Biochemist: The target is a serine hydrolase family protein from Planococcaceae, possibly a single domain of it.

Target sequence: MKQVLFIHSAGPQGEQEGSSRLLQYLKQQLDAEYQVIAPKMPYPEDPHYLPWKHVLKKEIESLNDGAIVITHSLGGSVLFKFLSEQAPRKSFAKIIAVAAPYWEINSQWAVEEFLLEENFGSHIDPLPEVVLFHSAGDPIVPFSHSQKYSEKLSNATVRKLPGNDHLFPNGISGLVSEIRKTESRD

Starting minibinder sequence: SDEAKLRYYFGQYGLLFFALRVLVRKYRRSGSEADLAALERFRSILRERLGDDADPVLAVFIRSVR

A model of the two together, with the target as the first chain:
């Protein structure tokens, strides 16, 4: 059983809302050898870092080593911040972050509780392989945010997607193959 | 109603409404032109998405921020 942990973005988590259609796409595309775990994130319409961090910590503790973590938007920001503060007891095979906003003090994205330290990536040890999917024309989180993540994360690759999608209700080209590449090492 | 439209748009653009809420609170505390400018940039992004619904829906949303 291969585990995939999916972390929602901010916003409502009903079946047709926010990250839920992308999550449904993943569940439909991954067969029974994958266990997709998607915890409900607390107060999703007015999120705060500490409650989200506490959910991540608990969910990661319940994973087997070698899980894949997939994040959508705010979920990626929270994951990277958490990992920069505290090494989890579990190892990850890969982190796939979709359209994650980069929070920094001299920008529109300067919400104090989500700010990343300048060298946050150097504090993530071990740093698993990171794959960053992002639409070239994302009007909600500019593509440059994934470029910024790739500058700070030494083991990161950016997968630039065409178009201007942020929610990906019909899925992401290449996402499933990226997940399956992890298992092909056997 | 404008409230019903807000619920619909919040389901579609939750991250933007979250960011706007934070910026409204920040501007209310600071009164600074920099914070107002940041708030107006996010309001403009939402206005583009909401079209003719934007002004009444954003007014309802901003009034709701405490």
């Amino acid at each position: 059983m291969k585990q995939v942990l999916f972390i929602h973005s901010a916003g409502p988590q009903g079946e047709q809302e926010g990250s839920s259609r992308l999550l449904q796409y993943l569940k439909q595309q991954l067969d029974a050898e994958y266990q997709v775990i998607a915890p409900k994130m607390p107060y999703p319409e007015d999120p705060h870092y500490l409650p989200w961090k506490h959910v991540l910590k608990k969910e990661i503790e319940s994973l087997n080593d070698g899980a894949i973590v997939i994040t959508h938007s705010l979920g990626g920001s929270v994951l990277f911040k958490f990992l920069s503060e505290q090494a989890p007891r579990k190892s990850f095979a890969k982190i796939i972050a979709v359209a994650a906003p980069y929070w920094e003090i001299n920008s529109q994205w300067a919400v104090e509780e989500f700010l990343l330290e300048e060298n946050f990536g150097s504090h993530i040890d071990p740093l698993p392989e990171v794959v960053l999917f992002h639409s070239a024309g994302d009007p909600i989180v500019p593509f440059s945010h994934s470029q910024k993540y790739s500058e700070k994360l030494s083991n990161a690759t950016v997968r630039k997607l065409p178009g201007n999608d942020h929610l990906f209700p019909n899925g992401i080209s290449g996402l499933v193959s990226e997940i399956r590449k992890t298992e092909s090492r056997d | 109603s404008d409230e019903a439209k807000l619920r619909y748009y919040f389901g579609q653009y939750g991250l933007l409404f979250f960011a706007l809420r934070v910026l409204v609170r920040k501007y209310r505390r600071s009164g600074s032109e920099a914070d107002l400018a940041a708030l107006e940039r996010f309001r403009s992004i939402l206005r583009e998405r909401l079209g003719d619904d934007a002004d009444p829906v954003l007014a309802v949303f901003i009034r709701s921020v405490r």

Structural biologist: All the structures and binding outcomes here are computed predictions, not measurements.

Biochemist: What does p.Arg41Lys do in the binder's third helix?

Structural biologist: Predicted binding is essentially unchanged. Arginine only grazes the target's Gln108, and lysine, also long and positively charged, does the same. The starting sequence remains the working design.

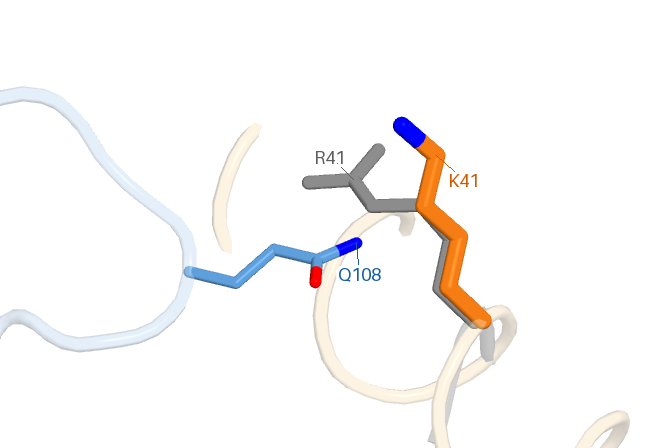
Binder mutation p.Arg41Lys beside target Gln108, with the old side chain gray, the new one orange and the target blue. In every panel, a dashed line is a polar contact in that particular model; the text counts only contacts that most of the models share.

Biochemist: And p.Arg21Lys, in the second helix?

Structural biologist: It performs about equally in silico and is not kept. Arg21 hydrogen-bonds to the backbone of target Glu45 and lies against target Asp46, forming a salt bridge. Lysine retains only the backbone bond, which suggests that this position can spare its contacts with Asp46.

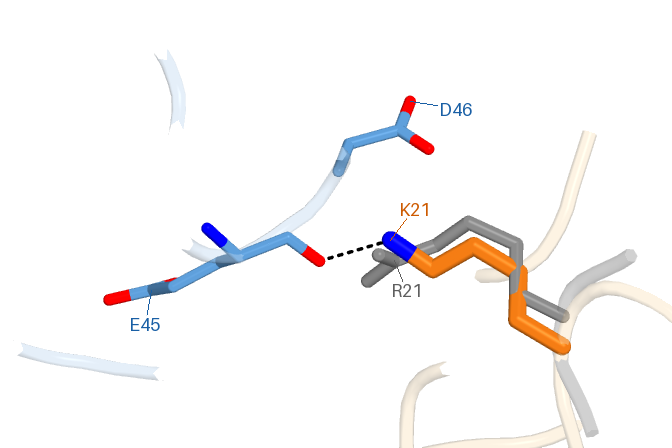
Binder mutation p.Arg21Lys with target Glu45 and Asp46.

Biochemist: What about p.Phe10Leu, in the first helix?

Structural biologist: It is predicted to improve binding greatly. Phenylalanine rests against the target's Pro12 and Glu45, whereas leucine touches just the proline. A smaller hydrophobic side chain may fit this loop surface better, covering the proline ring without pressing an aromatic ring against the acidic glutamate. Leu10 enters the working design.

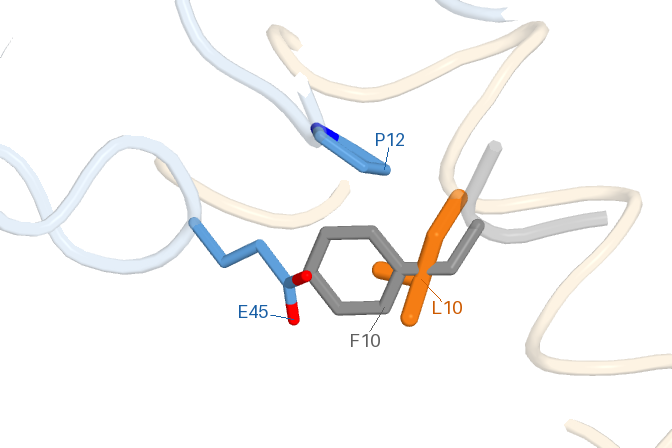
Binder mutation p.Phe10Leu with target Pro12 and Glu45.

Biochemist: How does p.Leu23Lys fare in the second helix?

Structural biologist: It outperforms the working design in silico, so Lys23 is carried forward alongside Leu10. Leu23 has no lasting contact with the target, while lysine hydrogen-bonds to the backbone of target Gln108 and Ala110. Elsewhere, binder Arg49 loses its hydrogen bond to the backbone of target Pro139. A polar side chain may suit the exposed loop backbone better than leucine does, though the gain need not come from the new bonds themselves.

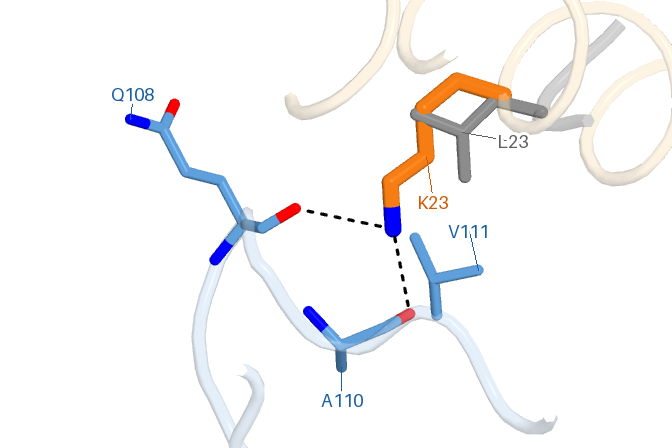
Binder mutation p.Leu23Lys with target Gln108, Ala110 and Val111.

Biochemist: Back at position 21, what happens with p.Arg21Tyr?

Structural biologist: Predicted binding is sharply reduced, and Arg21 stays. Arginine bonds to the backbone of target Glu45 and leans on Asp46, but the tyrosine design cannot be placed reliably on the target, so its contacts are unknown. Since lysine is tolerated, I infer that this acidic loop prefers a flexible, positive side chain to a rigid ring.

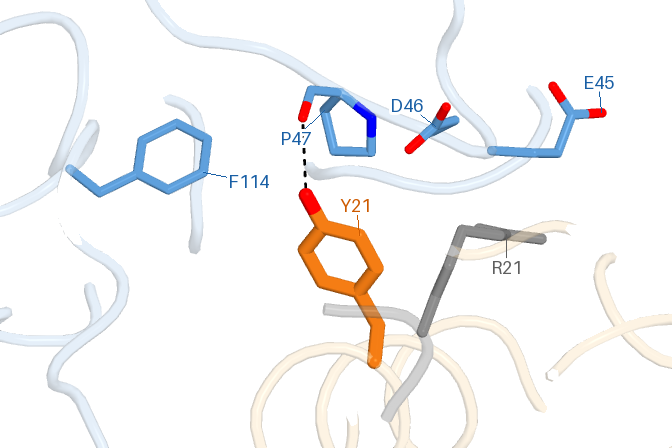
Binder mutation p.Arg21Tyr with target Glu45, Asp46, Pro47 and Phe114.

Biochemist: And p.Phe18Asn, about a turn earlier in that helix?

Structural biologist: It is predicted to impair binding severely. Phe18 nestles among the target's Pro47, Trp103 and Phe114, and asparagine reaches only the proline. Elsewhere, binder Leu15 gains contact with target Ile140, binder Arg41 leaves target Gln108, and binder Arg49 trades packing against target Pro139 for a bond to its backbone. A small polar amide probably cannot replace a ring in this aromatic cluster. Phe18 is retained.

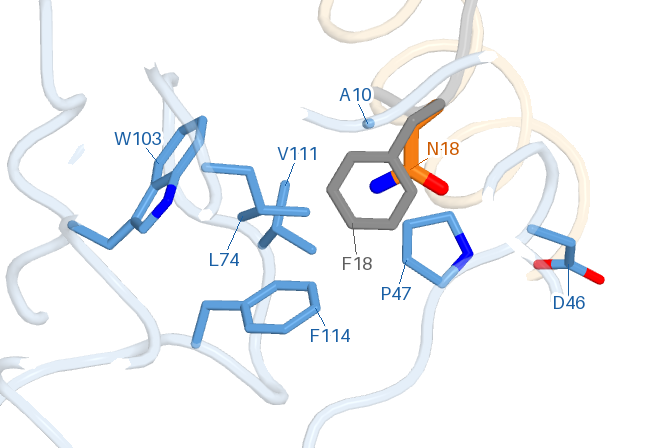
Binder mutation p.Phe18Asn with target residues including Pro47, Trp103 and Phe114.

Biochemist: What does p.Gly14Tyr do at the start of the second helix?

Structural biologist: That design underperforms by a wide margin in silico and is dropped. Glycine just brushes the target's Ala10 and Gly11. Tyrosine presses against them and target Pro12 and Glu45, and bonds to the Glu45 backbone, but the binder shifts. Its Arg7 and Leu10 come off Pro12, and Arg7 loses its salt bridge to Glu45, although binder Leu15, Arg21 and Arg49 gain contacts. The added bulk seems to pry the first helix away.

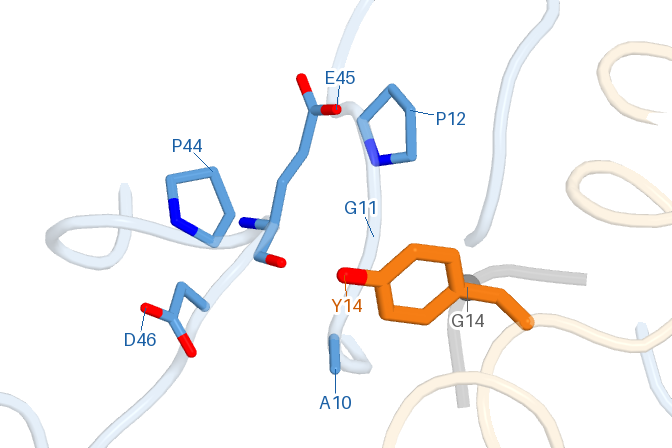
Binder mutation p.Gly14Tyr with target residues including Ala10, Gly11, Pro12 and Glu45.

Biochemist: And at the neighboring position, p.Leu15Lys?

Structural biologist: Predicted binding is greatly reduced, so Leu15 remains. Leucine sits against the target's Pro101, Trp103 and Trp109, while the lysine design yields no trustworthy arrangement of the complex. The likely difficulty is the cost of stripping water from a charged group to put it in such a hydrophobic pocket.

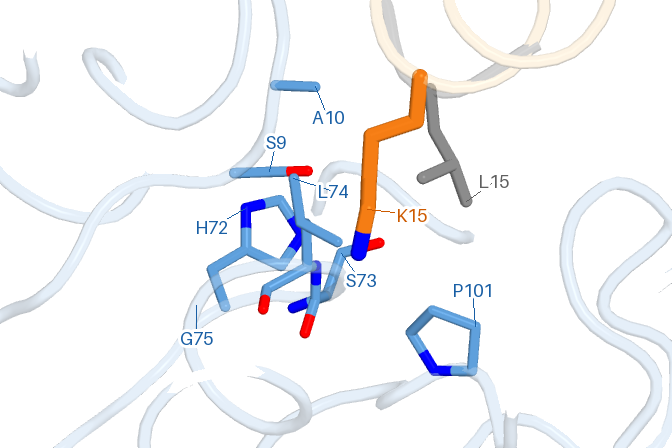
Binder mutation p.Leu15Lys laid onto the working design's pose, with target residues including Ser73, Leu74 and Pro101.

Biochemist: How does p.Gly14His compare with the working design?

Structural biologist: It is predicted to impair binding strongly, and Gly14 stays. Histidine lies against target Ala10, Gly11 and Glu45, where glycine makes little contact. As with tyrosine, binder Leu15, Arg21 and Arg49 gain contacts, while binder Arg7 and Leu10 lose target Pro12 and the Arg7 salt bridge breaks. Both rings disturb the same contacts, suggesting that there is very little room here.

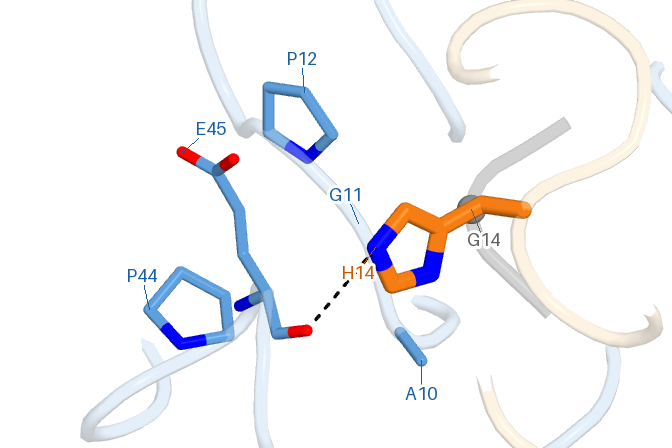
Binder mutation p.Gly14His with target residues including Ala10, Gly11 and Glu45.

Biochemist: What comes of p.Lys23Asn?

Structural biologist: Predicted binding is about the same, and the working design keeps Lys23. Asparagine gives up the bonds to the backbone of target Gln108 and Ala110 without finding a stable partner, and binder Arg7 loses touch with target Pro12. Those hydrogen bonds therefore look dispensable, and lysine's advantage over leucine may owe more to polarity.

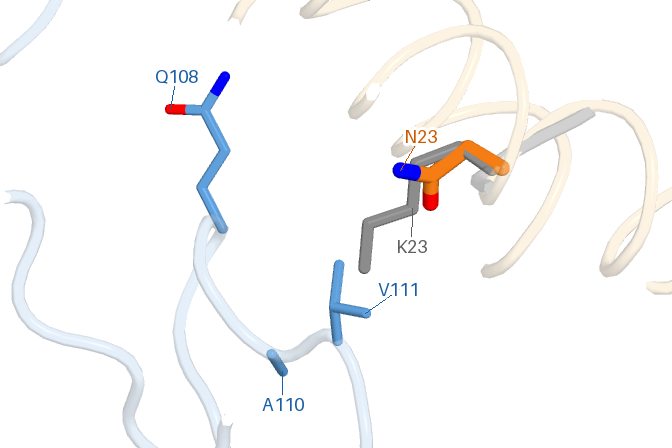
Binder mutation p.Lys23Asn with target Gln108, Ala110 and Val111.

Biochemist: In the third helix, what about p.Phe42Ile?

Structural biologist: The two designs are about level in silico, so Phe42 remains. Phenylalanine covers target Gln108 and Trp109, and isoleucine only the tryptophan. Binder Phe18 picks up target Ala10, Leu74 and Val111, while binder Lys23 loses its bond to Gln108 and binder Arg7 its contact with target Pro12. These changes may offset one another, or a hydrophobic side chain against Trp109 may be enough.

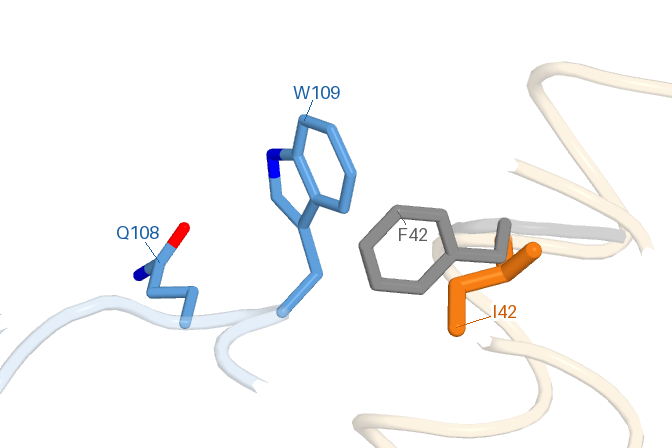
Binder mutation p.Phe42Ile with target Gln108 and Trp109.

Biochemist: And p.Arg7Lys, in the first helix?

Structural biologist: It leaves predicted binding much as it is and is not adopted. Arginine rests on target Pro12 and forms a salt bridge with Glu45, whereas lysine only skims target Glu17. Since these contacts seem expendable, their loss alone probably does not explain the results at binder position 14.

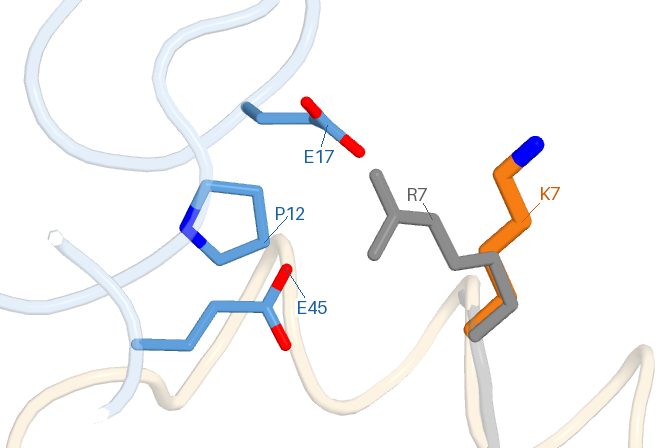
Binder mutation p.Arg7Lys with target Pro12, Glu17 and Glu45.

Biochemist: What does the charge reversal p.Glu40Arg do?

Structural biologist: Predicted binding is effectively unchanged. Neither side chain engages the target consistently from this spot on the third helix, which may be why the charge matters so little. Glu40 stays.

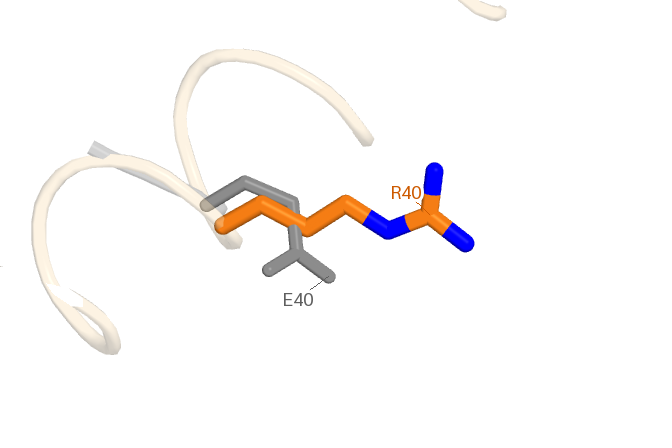
Binder mutation p.Glu40Arg, with no target residue close enough to be drawn.

Biochemist: One residue along, how does p.Arg41Phe fare?

Structural biologist: Predicted binding is improved. In the working design, Arg41 lies against target Gln108. Phenylalanine keeps that contact and adds target Trp109, although binder Arg7 slips off target Pro12. An aromatic ring plausibly complements the tryptophan better than the charged chain of arginine or lysine. Phe41 joins Leu10 and Lys23 in the working design.

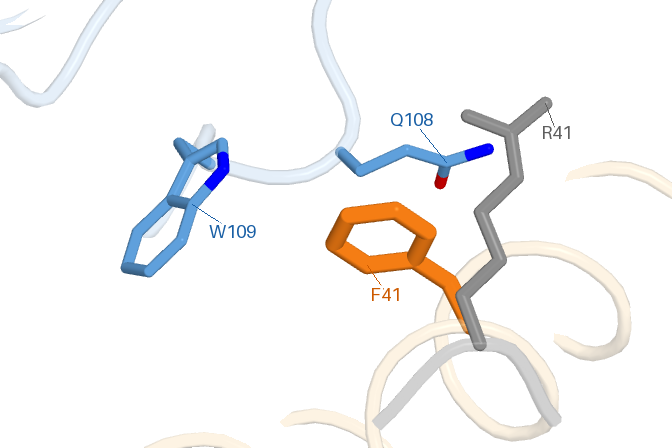
Binder mutation p.Arg41Phe with target Gln108 and Trp109.

Biochemist: With Phe41 in place, what does p.Lys23Asn do?

Structural biologist: It again roughly matches the working design in silico, and Lys23 is retained. The bonds to the backbone of target Gln108 and Ala110 disappear as before. Binder Leu15 exchanges target Trp103 for Leu74, and binder Phe18 gains target Leu74 and Val111. That repacking might compensate, but the result also fits the idea that either polar residue serves here.

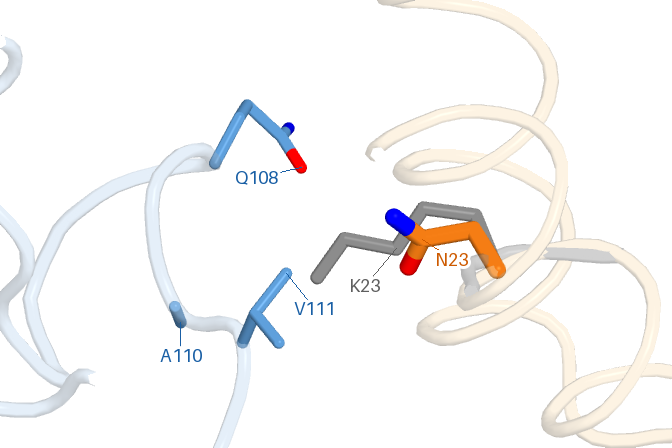
Binder mutation p.Lys23Asn beside target Gln108, Ala110 and Val111.

Biochemist: And p.Arg25Asn, farther along the second helix?

Structural biologist: There is no clear change in predicted binding, so Arg25 stays. Arginine forms a salt bridge with target Asp46, while the shorter, neutral asparagine has no persistent contact. Salt bridges open to water often contribute little, which could be the case here.

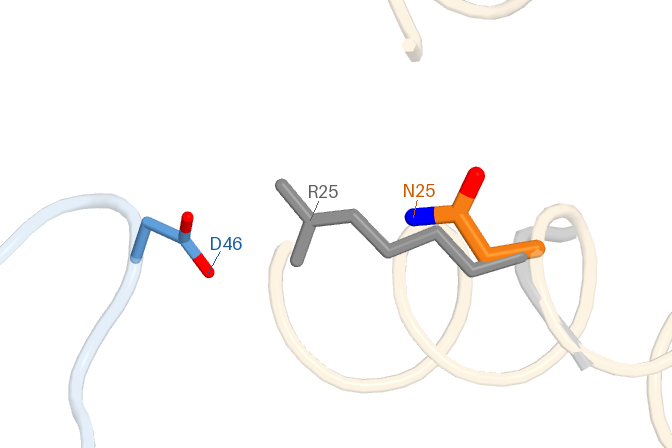
Binder mutation p.Arg25Asn with target Asp46.

Biochemist: What about p.Tyr8Arg, in the first helix?

Structural biologist: It is neutral in silico and is not carried forward. Neither tyrosine nor arginine settles against the target, so this position appears to lie outside the binding surface.

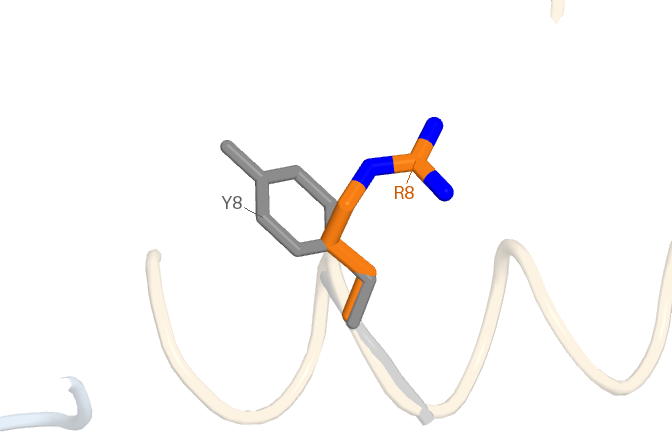
Binder mutation p.Tyr8Arg, with no target residue near enough to be shown.

Biochemist: How does p.Arg21Lys behave in the current working design?

Structural biologist: Predicted binding is again about unchanged, and Arg21 remains. Lysine preserves the hydrogen bond to the backbone of target Glu45 but no longer leans on Asp46, and binder Phe18 loses contact with target Trp103. A flexible, positive hydrogen-bond donor seems sufficient in both backgrounds.

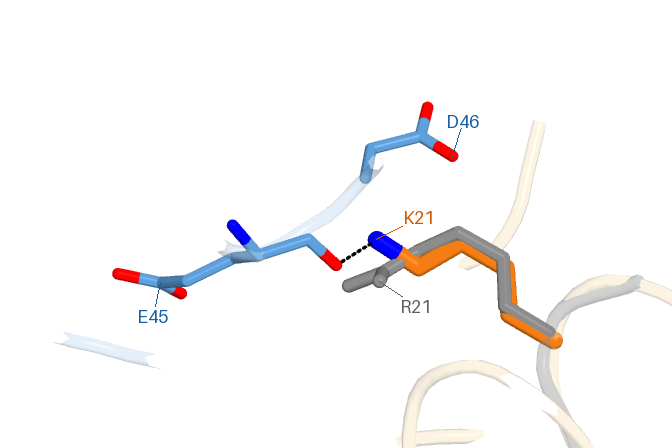
Binder mutation p.Arg21Lys beside target Glu45 and Asp46.

Biochemist: Which design comes out best overall?

Structural biologist: The one carrying p.Phe10Leu + p.Leu23Lys + p.Arg41Phe. It far outperforms the starting design in silico, and its interface is predicted with confidence.

Its sequence is: SDEAKLRYYLGQYGLLFFALRVKVRKYRRSGSEADLAALEFFRSILRERLGDDADPVLAVFIRSVR

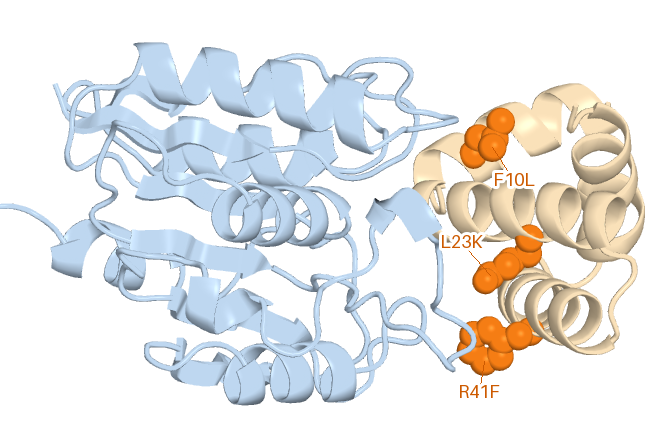
The whole final complex, with the target pale blue, the binder pale orange and the side chains that differ from the start as orange spheres.

Biochemist: So what does this target want from a binder?

Structural biologist: The predictions favor a hydrophobic center on the binder's second helix, with Leu15 against target Pro101, Trp103 and Trp109, and Phe18 against target Pro47, Trp103 and Phe114. On the first helix, they prefer leucine to phenylalanine at position 10, facing target Pro12. On the third, they favor an aromatic ring at position 41 against target Gln108 and Trp109, while position 42 accepts phenylalanine or isoleucine.

Around that center, they favor arginine or lysine at binder position 21, reaching the backbone of target Glu45, and a polar residue such as lysine or asparagine at position 23. The salt bridges from binder Arg7 and Arg25 each appear optional. The model also shows binder Gly11 bonding backbone to backbone with target Gly18, and binder Leu16 and Val22 resting on target Ile140 and Val111 respectively, though no mutation tests their importance.

The binder changes to avoid, going by the predictions, are a bulky ring in place of Gly14, a charged residue like lysine at 15, a small polar one like asparagine at 18, and tyrosine at 21. Overall, predicted binding seems to depend more on hydrophobic side chains that fit the available space than on extra polar contacts.